Mutating an antibody against a BTB/POZ protein from Arabidopsis

The antibody covered a mostly helical surface of the Arabidopsis thaliana BTB/POZ domain-containing protein At4g08455, where a nonpolar patch lay beside a row of glutamates. Every structure and outcome here came from computation, and none from experiment.

Target sequence: MRCISCREEYLPRNAGTCKECYVEAGETEEELKREIDDLKAKVAFLRLSSSLDHGTSSTSRSFTDVVLIASEDNAGSPPIPAHKSVLVSRSPVFKAMLENEMEESLSGTIKISDVSYDALRTFVYYLYTAEACLDEQMACDLLVMSEKYQVKHLKSYCERFLVTKLSPDNSLMTYAFAHQHNAKHVLDAALSQIVENMDKLTKREEYMELVEKDPRLIVEIYEAYLSKQVNTAAGGTSTSKTS

Starting antibody Fv: VH: EVQLVESGAEVKKPGSSVKVSCKASGGTFSSYTISWVRQAPGQGLEWMGRIIPIFGTAKYAQKFQGRVTITADESTSTAYMELSSLRSEDTAVYYCARNPLFYYKHGFDYWGQGTTVTVSS VL: QSALTQPASVSGSLGQSVTISCTGTSSDVGGHNYVHWYQQHPGKAPNLMIYDVSRRSGVSNRFSGSKSGNTASLTISGLQAEDEADYYCSSYTDSSKWVFGGGTKLTVL

Predicted starting complex, target first:
């Protein structure tokens, strides 16, 4: 019986894996688990979620010195208290805003338009914790905010989520959205979906609407399609049969 | 939250035009579409058309082709619907409604409060 | 113009269940189309309850959607007085247009 890992012959005790490779995999797994635990401990130490705890931890150490307001939210949204030091450390845009004695630095109030209270609260929570609860719309909202405030870590997180939600049905609009908001990973993934479903998608009204918006985006789609066709033809003519 | 706020009620004469606005707030305007749906008194919902703001283009129901124009202004997060050559049958409440980026899978998740348009002599 | 057929009215007693049907064709319900459900109380805008077969966040688990063939169904269990409203289905058709059903008035007895 041959080990599927090292290909050495062995007596069958573990289906397809020899004892030595099984032990080595187990040791590697334990080492990785210890590394993960160490990293989790470091993250727990560095995470600032206790600064946002509103339960019984209302201590004299809150020390918030700025508020953020979702200025267009219809609920008359409550201000979100925050720390200038956290905002500055996570965002070059907040750093420029708060260090240069702009109105926001002096007033202690940052008004943010075109965002819901829930999106703004989630955005602020992410700056403290690197965690966010996403759905498709929240991911779009936070992606736009992360680009505006140059929070690259959040932008990447939102992009990975949106890629998992791609389908042929949404690929044309997602492509345009990603292009407008400089979301390269989403852009590339949407382009692949379009190319793979070209015959269906070119018949949709949204395709002609994309042509009207920006013909250069259509050129990019066709260049990617032609590149795939050339690579398929070149690979299909491979001469591996001589072996 | 996302909110859609429409312009106020209008009383119009036959043959005139009406333009209704729909200001979106609390969301990313470029990530969704805006549809216009009307409801005559005692009647059902009737889709009139939609605009995709990221494309800047509109599509209309056959019934309204030639009489309706839907536009959007991304800088103000506002959509507009203009209906021309008004008739008494156009008396209705006009709603704006949005779809998110994955629009036909998610339906119309947020609606304006409705704009009453009355067409009478 | 309504392309989807709903019953004009349905009724049920408090605590019972009712089902509202939405019938179309393979180009608007039966294919890969998604059917959505809205509740509308008098004088108010429609409110999305079900998108495809999924319940919108914050909607009671008494509401459920299903689809079989060319018919989508909204089922409301444990009827309460506040469920009395008009209910509409909608879909995005293969011709890239939205359509609504004619609406169903639910009466709670």
């Amino acid at each position: 019986m041959r080990c599927i890992s090292c290909r050495e012959e062995y007596l069958p005790r573990n289906a397809g894996t020899c004892k030595e490779c099984y032990v080595e995999a187990g040791e590697t797994e334990e080492e990785l688990k210890r590394e993960i635990d160490d990293l989790k401990a470091k993250v727990a130490f560095l995470r600032l979620s206790s600064s946002l705890d509103h339960g019984t931890s209302s201590t004299s150490r809150s020390f918030t010195d700025v508020v953020l307001i979702a200025s267009e939210d219809n609920a008359g949204s409550p201000p979100i208290p925050a720390h200038k030091s956290v905002l500055v450390s996570r965002s070059p845009v907040f750093k420029a805003m708060l260090e240069n004695e702009m109105e926001e630095s002096l007033s202690g109030t940052i008004k943010i338009s075109d965002v819901s209270y829930d999106a703004l609260r989630t955005f602020v929570y992410y700056l403290y914790t690197a965690e966010a609860c996403l759905d498709e719309q929240m991911a779009c909202d936070l992606l736009v905010m992360s680009e505006k405030y140059q929070v690259k870590h959040l932008k990447s997180y939102c992009e990975r989520f949106l890629v998992t939600k791609l389908s042929p049905d949404n690929s044309l609009m997602t492509y345009a959205f990603a292009h407008q908001h400089n979301a390269k990973h989403v852009l590339d993934a949407a382009l692949s979906q379009i190319v793979e479903n070209m015959d269906k998608l070119t018949k949709r009204e949204e395709y002609m609407e994309l042509v009207e918006k920006d013909p250069r985006l259509i050129v990019e789609i066709y260049e990617a399609y032609l590149s795939k066709q050339v690579n398929t033809a070149a690979g299909g003519t491979s001469t591996s049969k001589t072996s | 939250e996302v909110q859609l706020v429409e312009s106020g009620a209008e009383v119009k004469k036959p043959g005139s035009s009406v333009k209704v606005s729909c200001k979106a707030s609390g969301g990313t305007f470029s990530s969704y579409t805006i549809s216009w749906v009307r409801q005559a008194p005692g009647q059902g919902l009737e889709w009139m058309g939609r605009i995709i703001p990221i494309f800047g283009t509109a599509k209309y129901a056959q019934k309204f082709q030639g009489r309706v124009t839907i536009t959007a202004d991304e800088s103000t997060s506002t959509a507009y619907m203009e209906l021309s050559s008004l008739r008494s049958e156009d008396t209705a409440v006009y709603y704006c409604a949005r779809n998110p980026l994955f629009y036909y899978k998610h339906g119309f998740d947020y609606w304006g409060q409705g704009t009453t348009v009355t067409v009478s002599s | 113009q309504s392309a989807l057929t709903q019953p004009a009215s349905v009724s049920g007693s408090l605590g019972q269940s009712v089902t509202i049907s939405c019938t179309g064709t393979s180009s608007d319900v039966g294919g890969h189309n998604y059917v959505h459900w809205y509740q509308q109380h008098p004088g108010k805008a429609p409110n999305l309850m079900i998108y495809d077969v999924s319940r919108r966040s914050g909607v009671s688990n008494r509401f459920s959607g299903s689809k079989s063939g060319n018919t989508a169904s909204l089922t409301i269990s444990g009827l309460q007085a506040e469920d009395e409203a008009d209910y509409y289905c909608s879909s995005y058709t293969d011709s890239s247009k939205w359509v609504f059903g004619g609406g169903t008035k639910l009466t709670v007895l």

Antibody residues are marked HC (heavy chain) or LC (light chain), and unmarked residues belong to the target. Numbering is sequential along each chain. Initially, HC Ile52, HC Ile54 and HC Phe55 covered the patch formed by Met173, Ala176 and Phe177, while HC Arg50 and HC Lys59 paired with Glu209 and Glu205, respectively.

The first variant, LC His36→Ser + LC Asp52→Glu + LC Val53→Gly + LC Arg55→Lys, changed residues in CDR-L1 and CDR-L2 that had no lasting contact with the target. With these mutations, the binder was predicted to hold the target far more firmly, and it became the parent sequence. The new residues also stayed off the target, but HC Lys59 now lay against Glu209, the HC Phe102 backbone hydrogen-bonded to Asn170, and HC Tyr103 to Glu136. The benefit was presumably indirect, perhaps through the positioning of the heavy-chain loops.

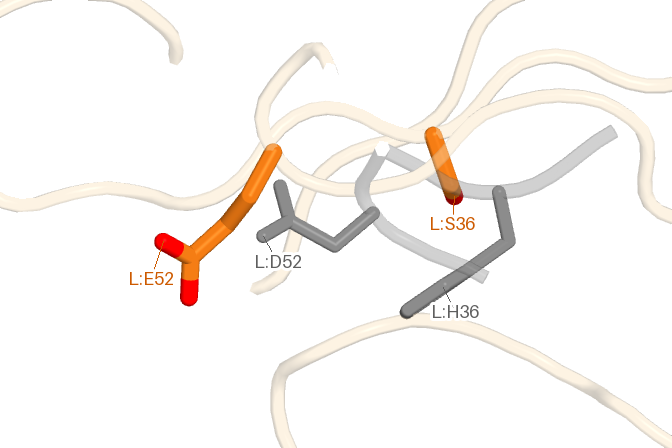
LC His36→Ser + LC Asp52→Glu, with old side chains gray and new ones orange; target residues, blue in close-ups, were too distant to draw. These views use one predicted model apiece and draw its polar contacts as dashes; the description keeps to bonds found in a majority of the models.

Next came HC Gly26→Tyr + HC Arg50→Asp + HC Thr57→Lys + HC Leu101→Phe. The glycine backbone had bonded to Glu72, the arginine and threonine to Glu209, and the leucine had rested on Met173, Thr174 and Phe177. Modelled association was strongly disfavored relative to the parent sequence. The tyrosine reached Asn74 and Ser116, the lysine paired with Glu212, and the phenylalanine kept the leucine's partners, but both bonds to Glu209 vanished. Replacing that glutamate's positive partner with an acid was a plausible cause, though it was not tested alone.

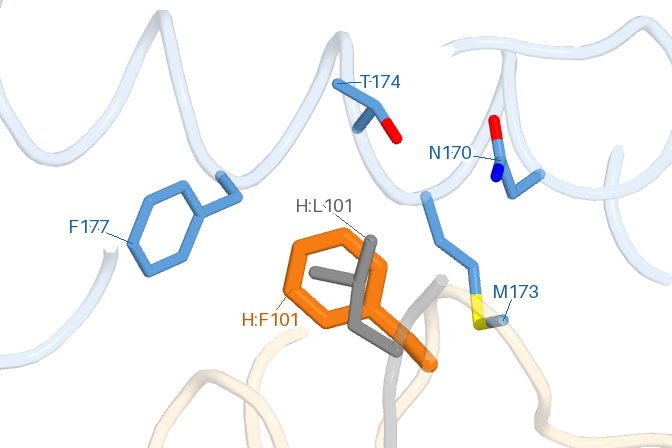
HC Leu101→Phe beside Asn170, Met173, Thr174 and Phe177.

LC Glu52→Asp + LC Gly53→Val + LC Lys55→Arg restored the original CDR-L2 at positions clear of the target. The change was predicted to be neutral and was not kept. The restored residues made no stable contacts either. Since this variant differed from the start only by LC His36→Ser, that mutation appeared to account for the earlier gain.

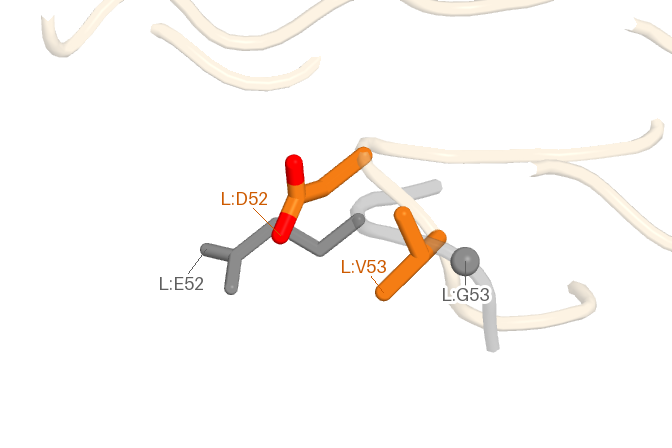
LC Glu52→Asp + LC Gly53→Val, with no target residue near enough to draw.

HC Thr57→Lys + HC Phe102→Gln + HC Tyr103→Glu + LC Tyr92→Asn replaced the threonine bonded to Glu209 and three aromatic residues. The phenylalanine had nestled among Glu136, Cys140, Leu162, Lys165, Asn170 and Thr174, while the tyrosines had bonded to Glu136 and Glu206, respectively. Against the parent sequence, the computed outcome was negative for binding. The lysine again traded the Glu209 bond for a Glu212 salt bridge. The glutamine made new hydrogen bonds but left Cys140, the glutamate faced the like charge of Glu136, and the asparagine lost Glu206. Reduced aromatic packing and charge repulsion may have outweighed the new bonds.

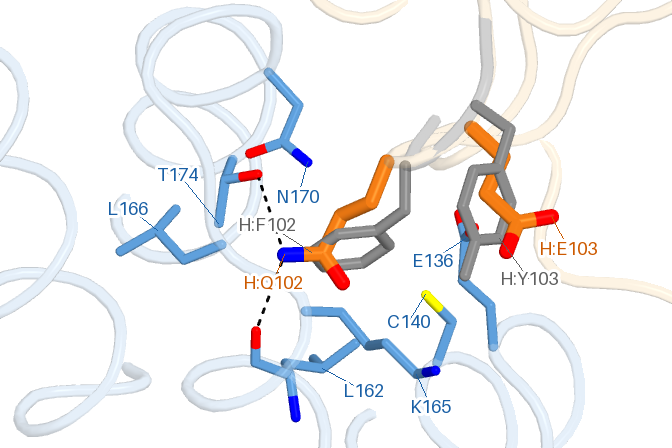
HC Phe102→Gln + HC Tyr103→Glu among Glu136, Cys140, Leu162, Lys165 and Asn170.

LC Glu52→Asp + LC Gly53→Val + LC Asp94→Ser altered residues without persistent target contacts. In the prediction, this binder probably held the target less firmly, so the parent sequence stood. The replacements did not engage the target either, and the contacts left the result unexplained.

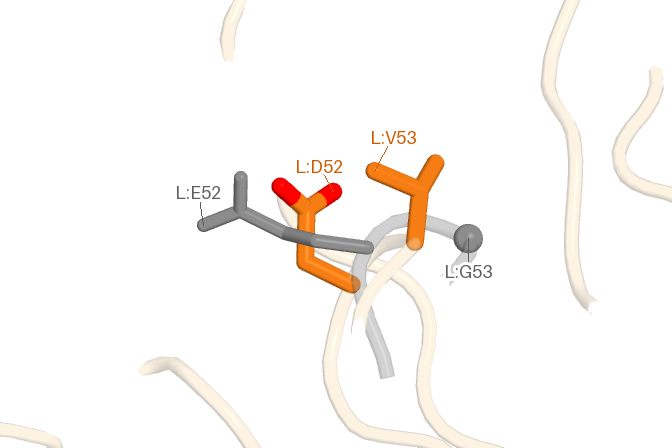
LC Glu52→Asp + LC Gly53→Val, with the target out of drawing range.

In HC Phe55→Leu + HC Asn99→Ser + LC Glu52→Asp + LC Gly53→Val, only the phenylalanine had consistently touched the target, at Met173, Ala176, Glu206, Glu209, Leu210 and Lys213. Predicted association was slightly favored, and this variant became the parent sequence. The smaller leucine gave up Ala176 and Glu206, and the other replacements stayed clear of the target. The contacts offered no reason for the gain, and no single mutation could be credited.

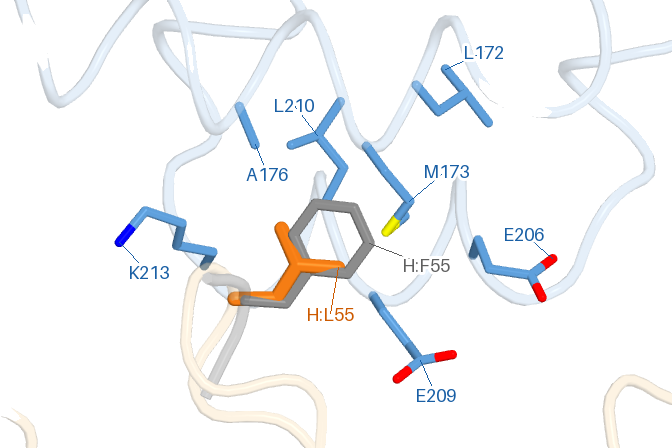
HC Phe55→Leu beside Met173, Ala176, Glu206, Glu209, Leu210 and Lys213.

HC Leu55→Phe + HC Tyr104→Trp enlarged two neighbors of Met173. The leucine had also touched Glu209, Leu210 and Lys213, and the tyrosine Glu206. The calculation marked this as a neutral change, and it was set aside. The phenylalanine recovered its former contacts, and the tryptophan added Asn170 and a bond to the Asp169 backbone. Losses elsewhere, including the HC Ile54 backbone bond to Lys213, may have offset these additions.

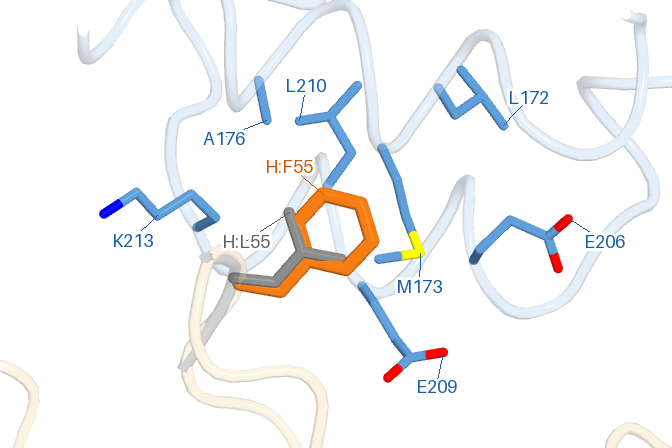
HC Leu55→Phe near Met173, Ala176, Glu206 and Lys213.

HC Leu55→Phe + HC Lys59→Arg + LC Asp94→Glu changed the same leucine, a lysine lying against Glu205 and Glu209, and an aspartate with no regular partner. The computed outcome was flat for binding, leaving the parent sequence in place. The ring added Leu172, Ala176 and Glu206, the arginine bridged Glu205 and Glu212, and the glutamate paired with Arg204. Exposed salt bridges often barely repay the cost of displacing water, which may have applied here.

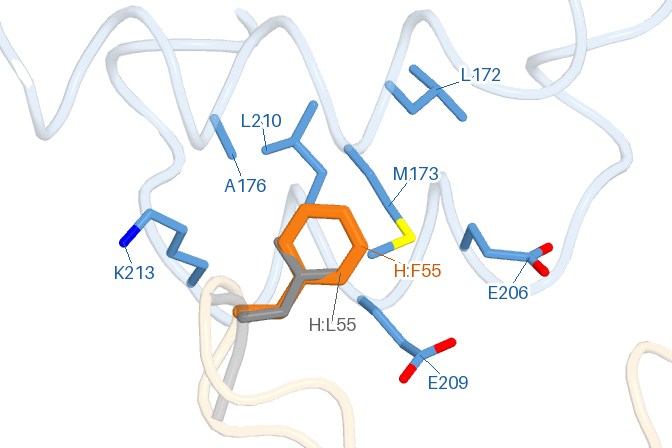
HC Leu55→Phe near Leu172, Met173, Ala176 and Leu210.

HC Lys59→Arg + LC Asp94→Glu + LC Lys97→Arg altered the partner of Glu205 and two CDR-L3 residues that lay off the target. With these mutations, the modelled binder held the target about as firmly as before, and they were not retained. HC Arg59 again reached Glu212, but LC Glu94 found no partner and LC Arg97 only grazed Glu205. Loss of the HC Ile54 bond to Lys213 may have cancelled any small benefit.

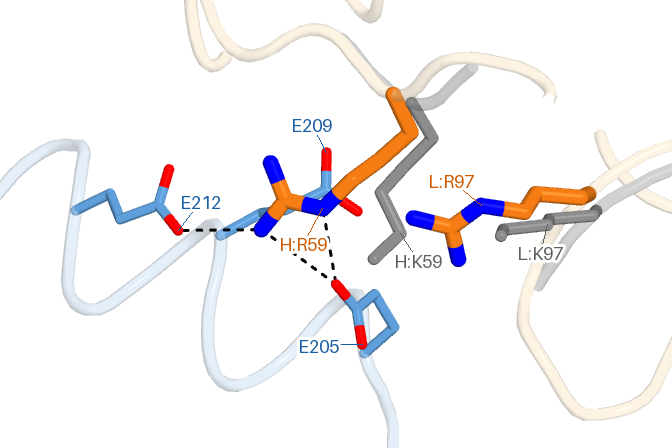
HC Lys59→Arg + LC Lys97→Arg beside Glu205, Glu209 and Glu212.

HC Leu55→Phe + LC Asp94→Glu revisited the leucine on Met173 and the unpaired aspartate. Predicted association was on par with the parent sequence, which was kept. The ring gained Ala176 but left Glu209 and Lys213, and the glutamate remained unpaired, suggesting a roughly even exchange.

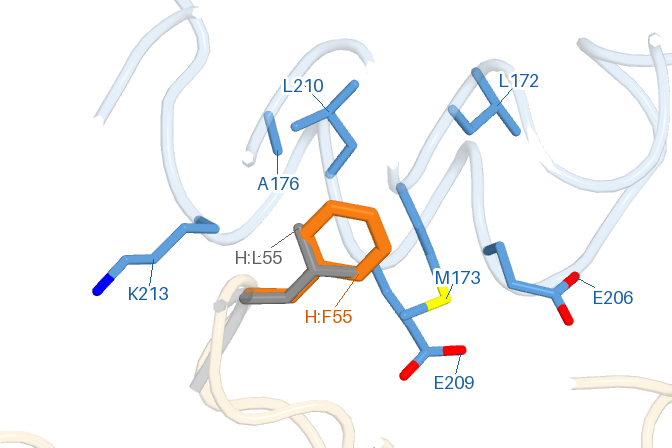
HC Leu55→Phe with Met173, Ala176, Glu209, Leu210 and Lys213.

HC Leu55→Phe + HC Lys59→Arg + LC Lys97→Arg replaced that leucine, the lysine paired with Glu205, and the free CDR-L3 lysine. This variant was predicted to be a slightly better binder and became the parent sequence. The ring spread onto Leu172, Ala176 and Glu206, HC Arg59 bridged Glu205 and Glu212, and LC Arg97 brushed Glu205. Broader packing and arginine's ability to span two acids may have helped together, although each mutation had also appeared in neutral variants.

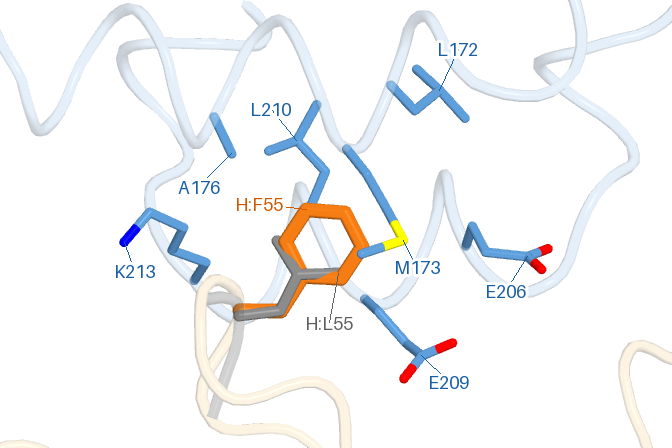
HC Leu55→Phe among Leu172, Met173, Ala176, Glu206, Glu209 and Leu210.

HC Leu101→Ile + LC Asp94→Glu changed the leucine on Met173, Thr174 and Phe177 and an aspartate that now skimmed Arg204. The computed effect on binding was flat, and the pair was dropped. The isoleucine lost Thr174 but kept both nonpolar partners, which apparently sufficed. The longer acid still only skimmed Arg204.

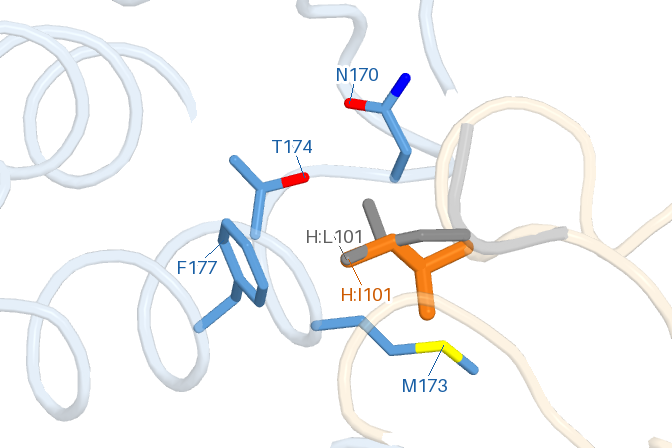
HC Leu101→Ile beside Asn170, Met173, Thr174 and Phe177.

HC Thr33→Val + HC Leu101→Ile + LC Arg97→Lys altered a threonine on Met173, the same leucine, and the arginine near Glu205. The binder was expected to hold the target about as firmly, so the parent sequence remained. The isoleucine again lost Thr174, and the lysine left Glu205. Valine, similar to threonine in shape, kept Met173, suggesting that the hydroxyl was dispensable.

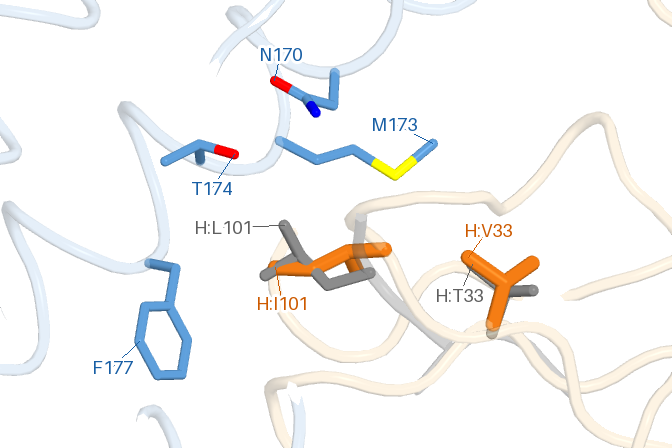
HC Leu101→Ile + HC Thr33→Val near Asn170, Met173, Thr174 and Phe177.

HC Leu101→Ile alone moved the branch point of the side chain resting on Met173, Thr174 and Phe177. Modelled association matched that of the parent sequence, and leucine was retained. Isoleucine kept Met173 and Phe177, while the Thr174 contact and a bond from HC Arg98 to Gln137 disappeared, seemingly at little cost.

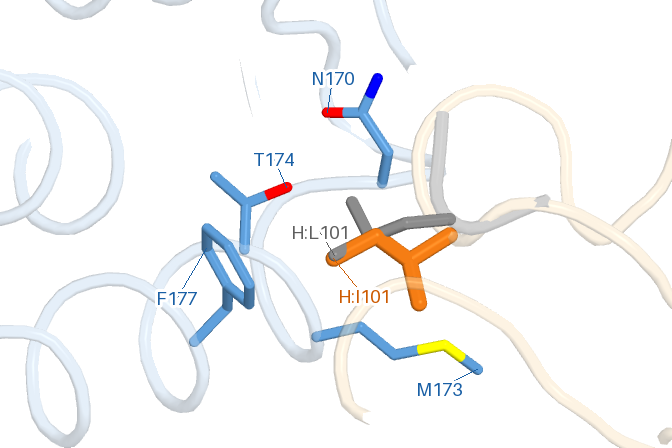
HC Leu101→Ile with Asn170, Met173, Thr174 and Phe177.

The best design overall carried HC Lys59→Arg + HC Asn99→Ser + LC His36→Ser + LC Arg55→Lys + LC Lys97→Arg. It was predicted to bind far better than the starting antibody, and its interface was modelled with confidence.

Final sequence: VH: EVQLVESGAEVKKPGSSVKVSCKASGGTFSSYTISWVRQAPGQGLEWMGRIIPIFGTARYAQKFQGRVTITADESTSTAYMELSSLRSEDTAVYYCARSPLFYYKHGFDYWGQGTTVTVSS VL: QSALTQPASVSGSLGQSVTISCTGTSSDVGGHNYVSWYQQHPGKAPNLMIYDVSKRSGVSNRFSGSKSGNTASLTISGLQAEDEADYYCSSYTDSSRWVFGGGTKLTVL

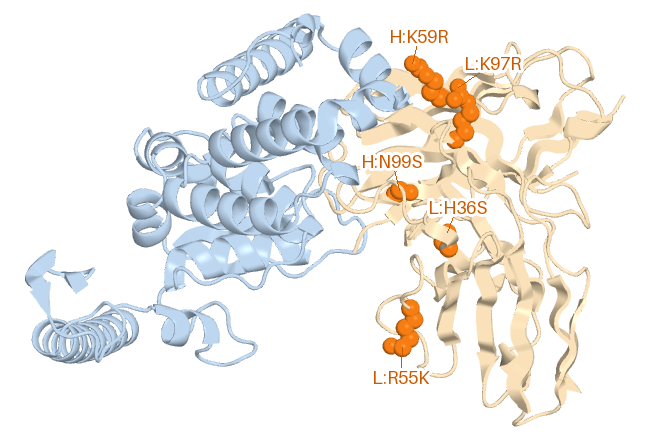
The final complex, with the target pale blue, the binder pale orange and side chains that differ from the start as orange spheres.

The predictions favored a binder that covered the patch around Met173 and Phe177 with nonpolar side chains at HC 52, 54, 55 and 101. Leucine or phenylalanine served at HC 55, and leucine or isoleucine at HC 101. Around this core, they favored positive residues at HC 50 and 59 facing Glu205, Glu209 and Glu212, threonine at HC 57, and aromatic residues at HC 102, HC 103 and LC 92, although these preferences came from combined mutations. The largest predicted gain traced to a small serine at LC 36, outside the contact surface. The combinations to avoid put acids near Glu209 or Glu136 or made the aromatic contacts polar, while extra salt bridges at the rim brought little predicted benefit.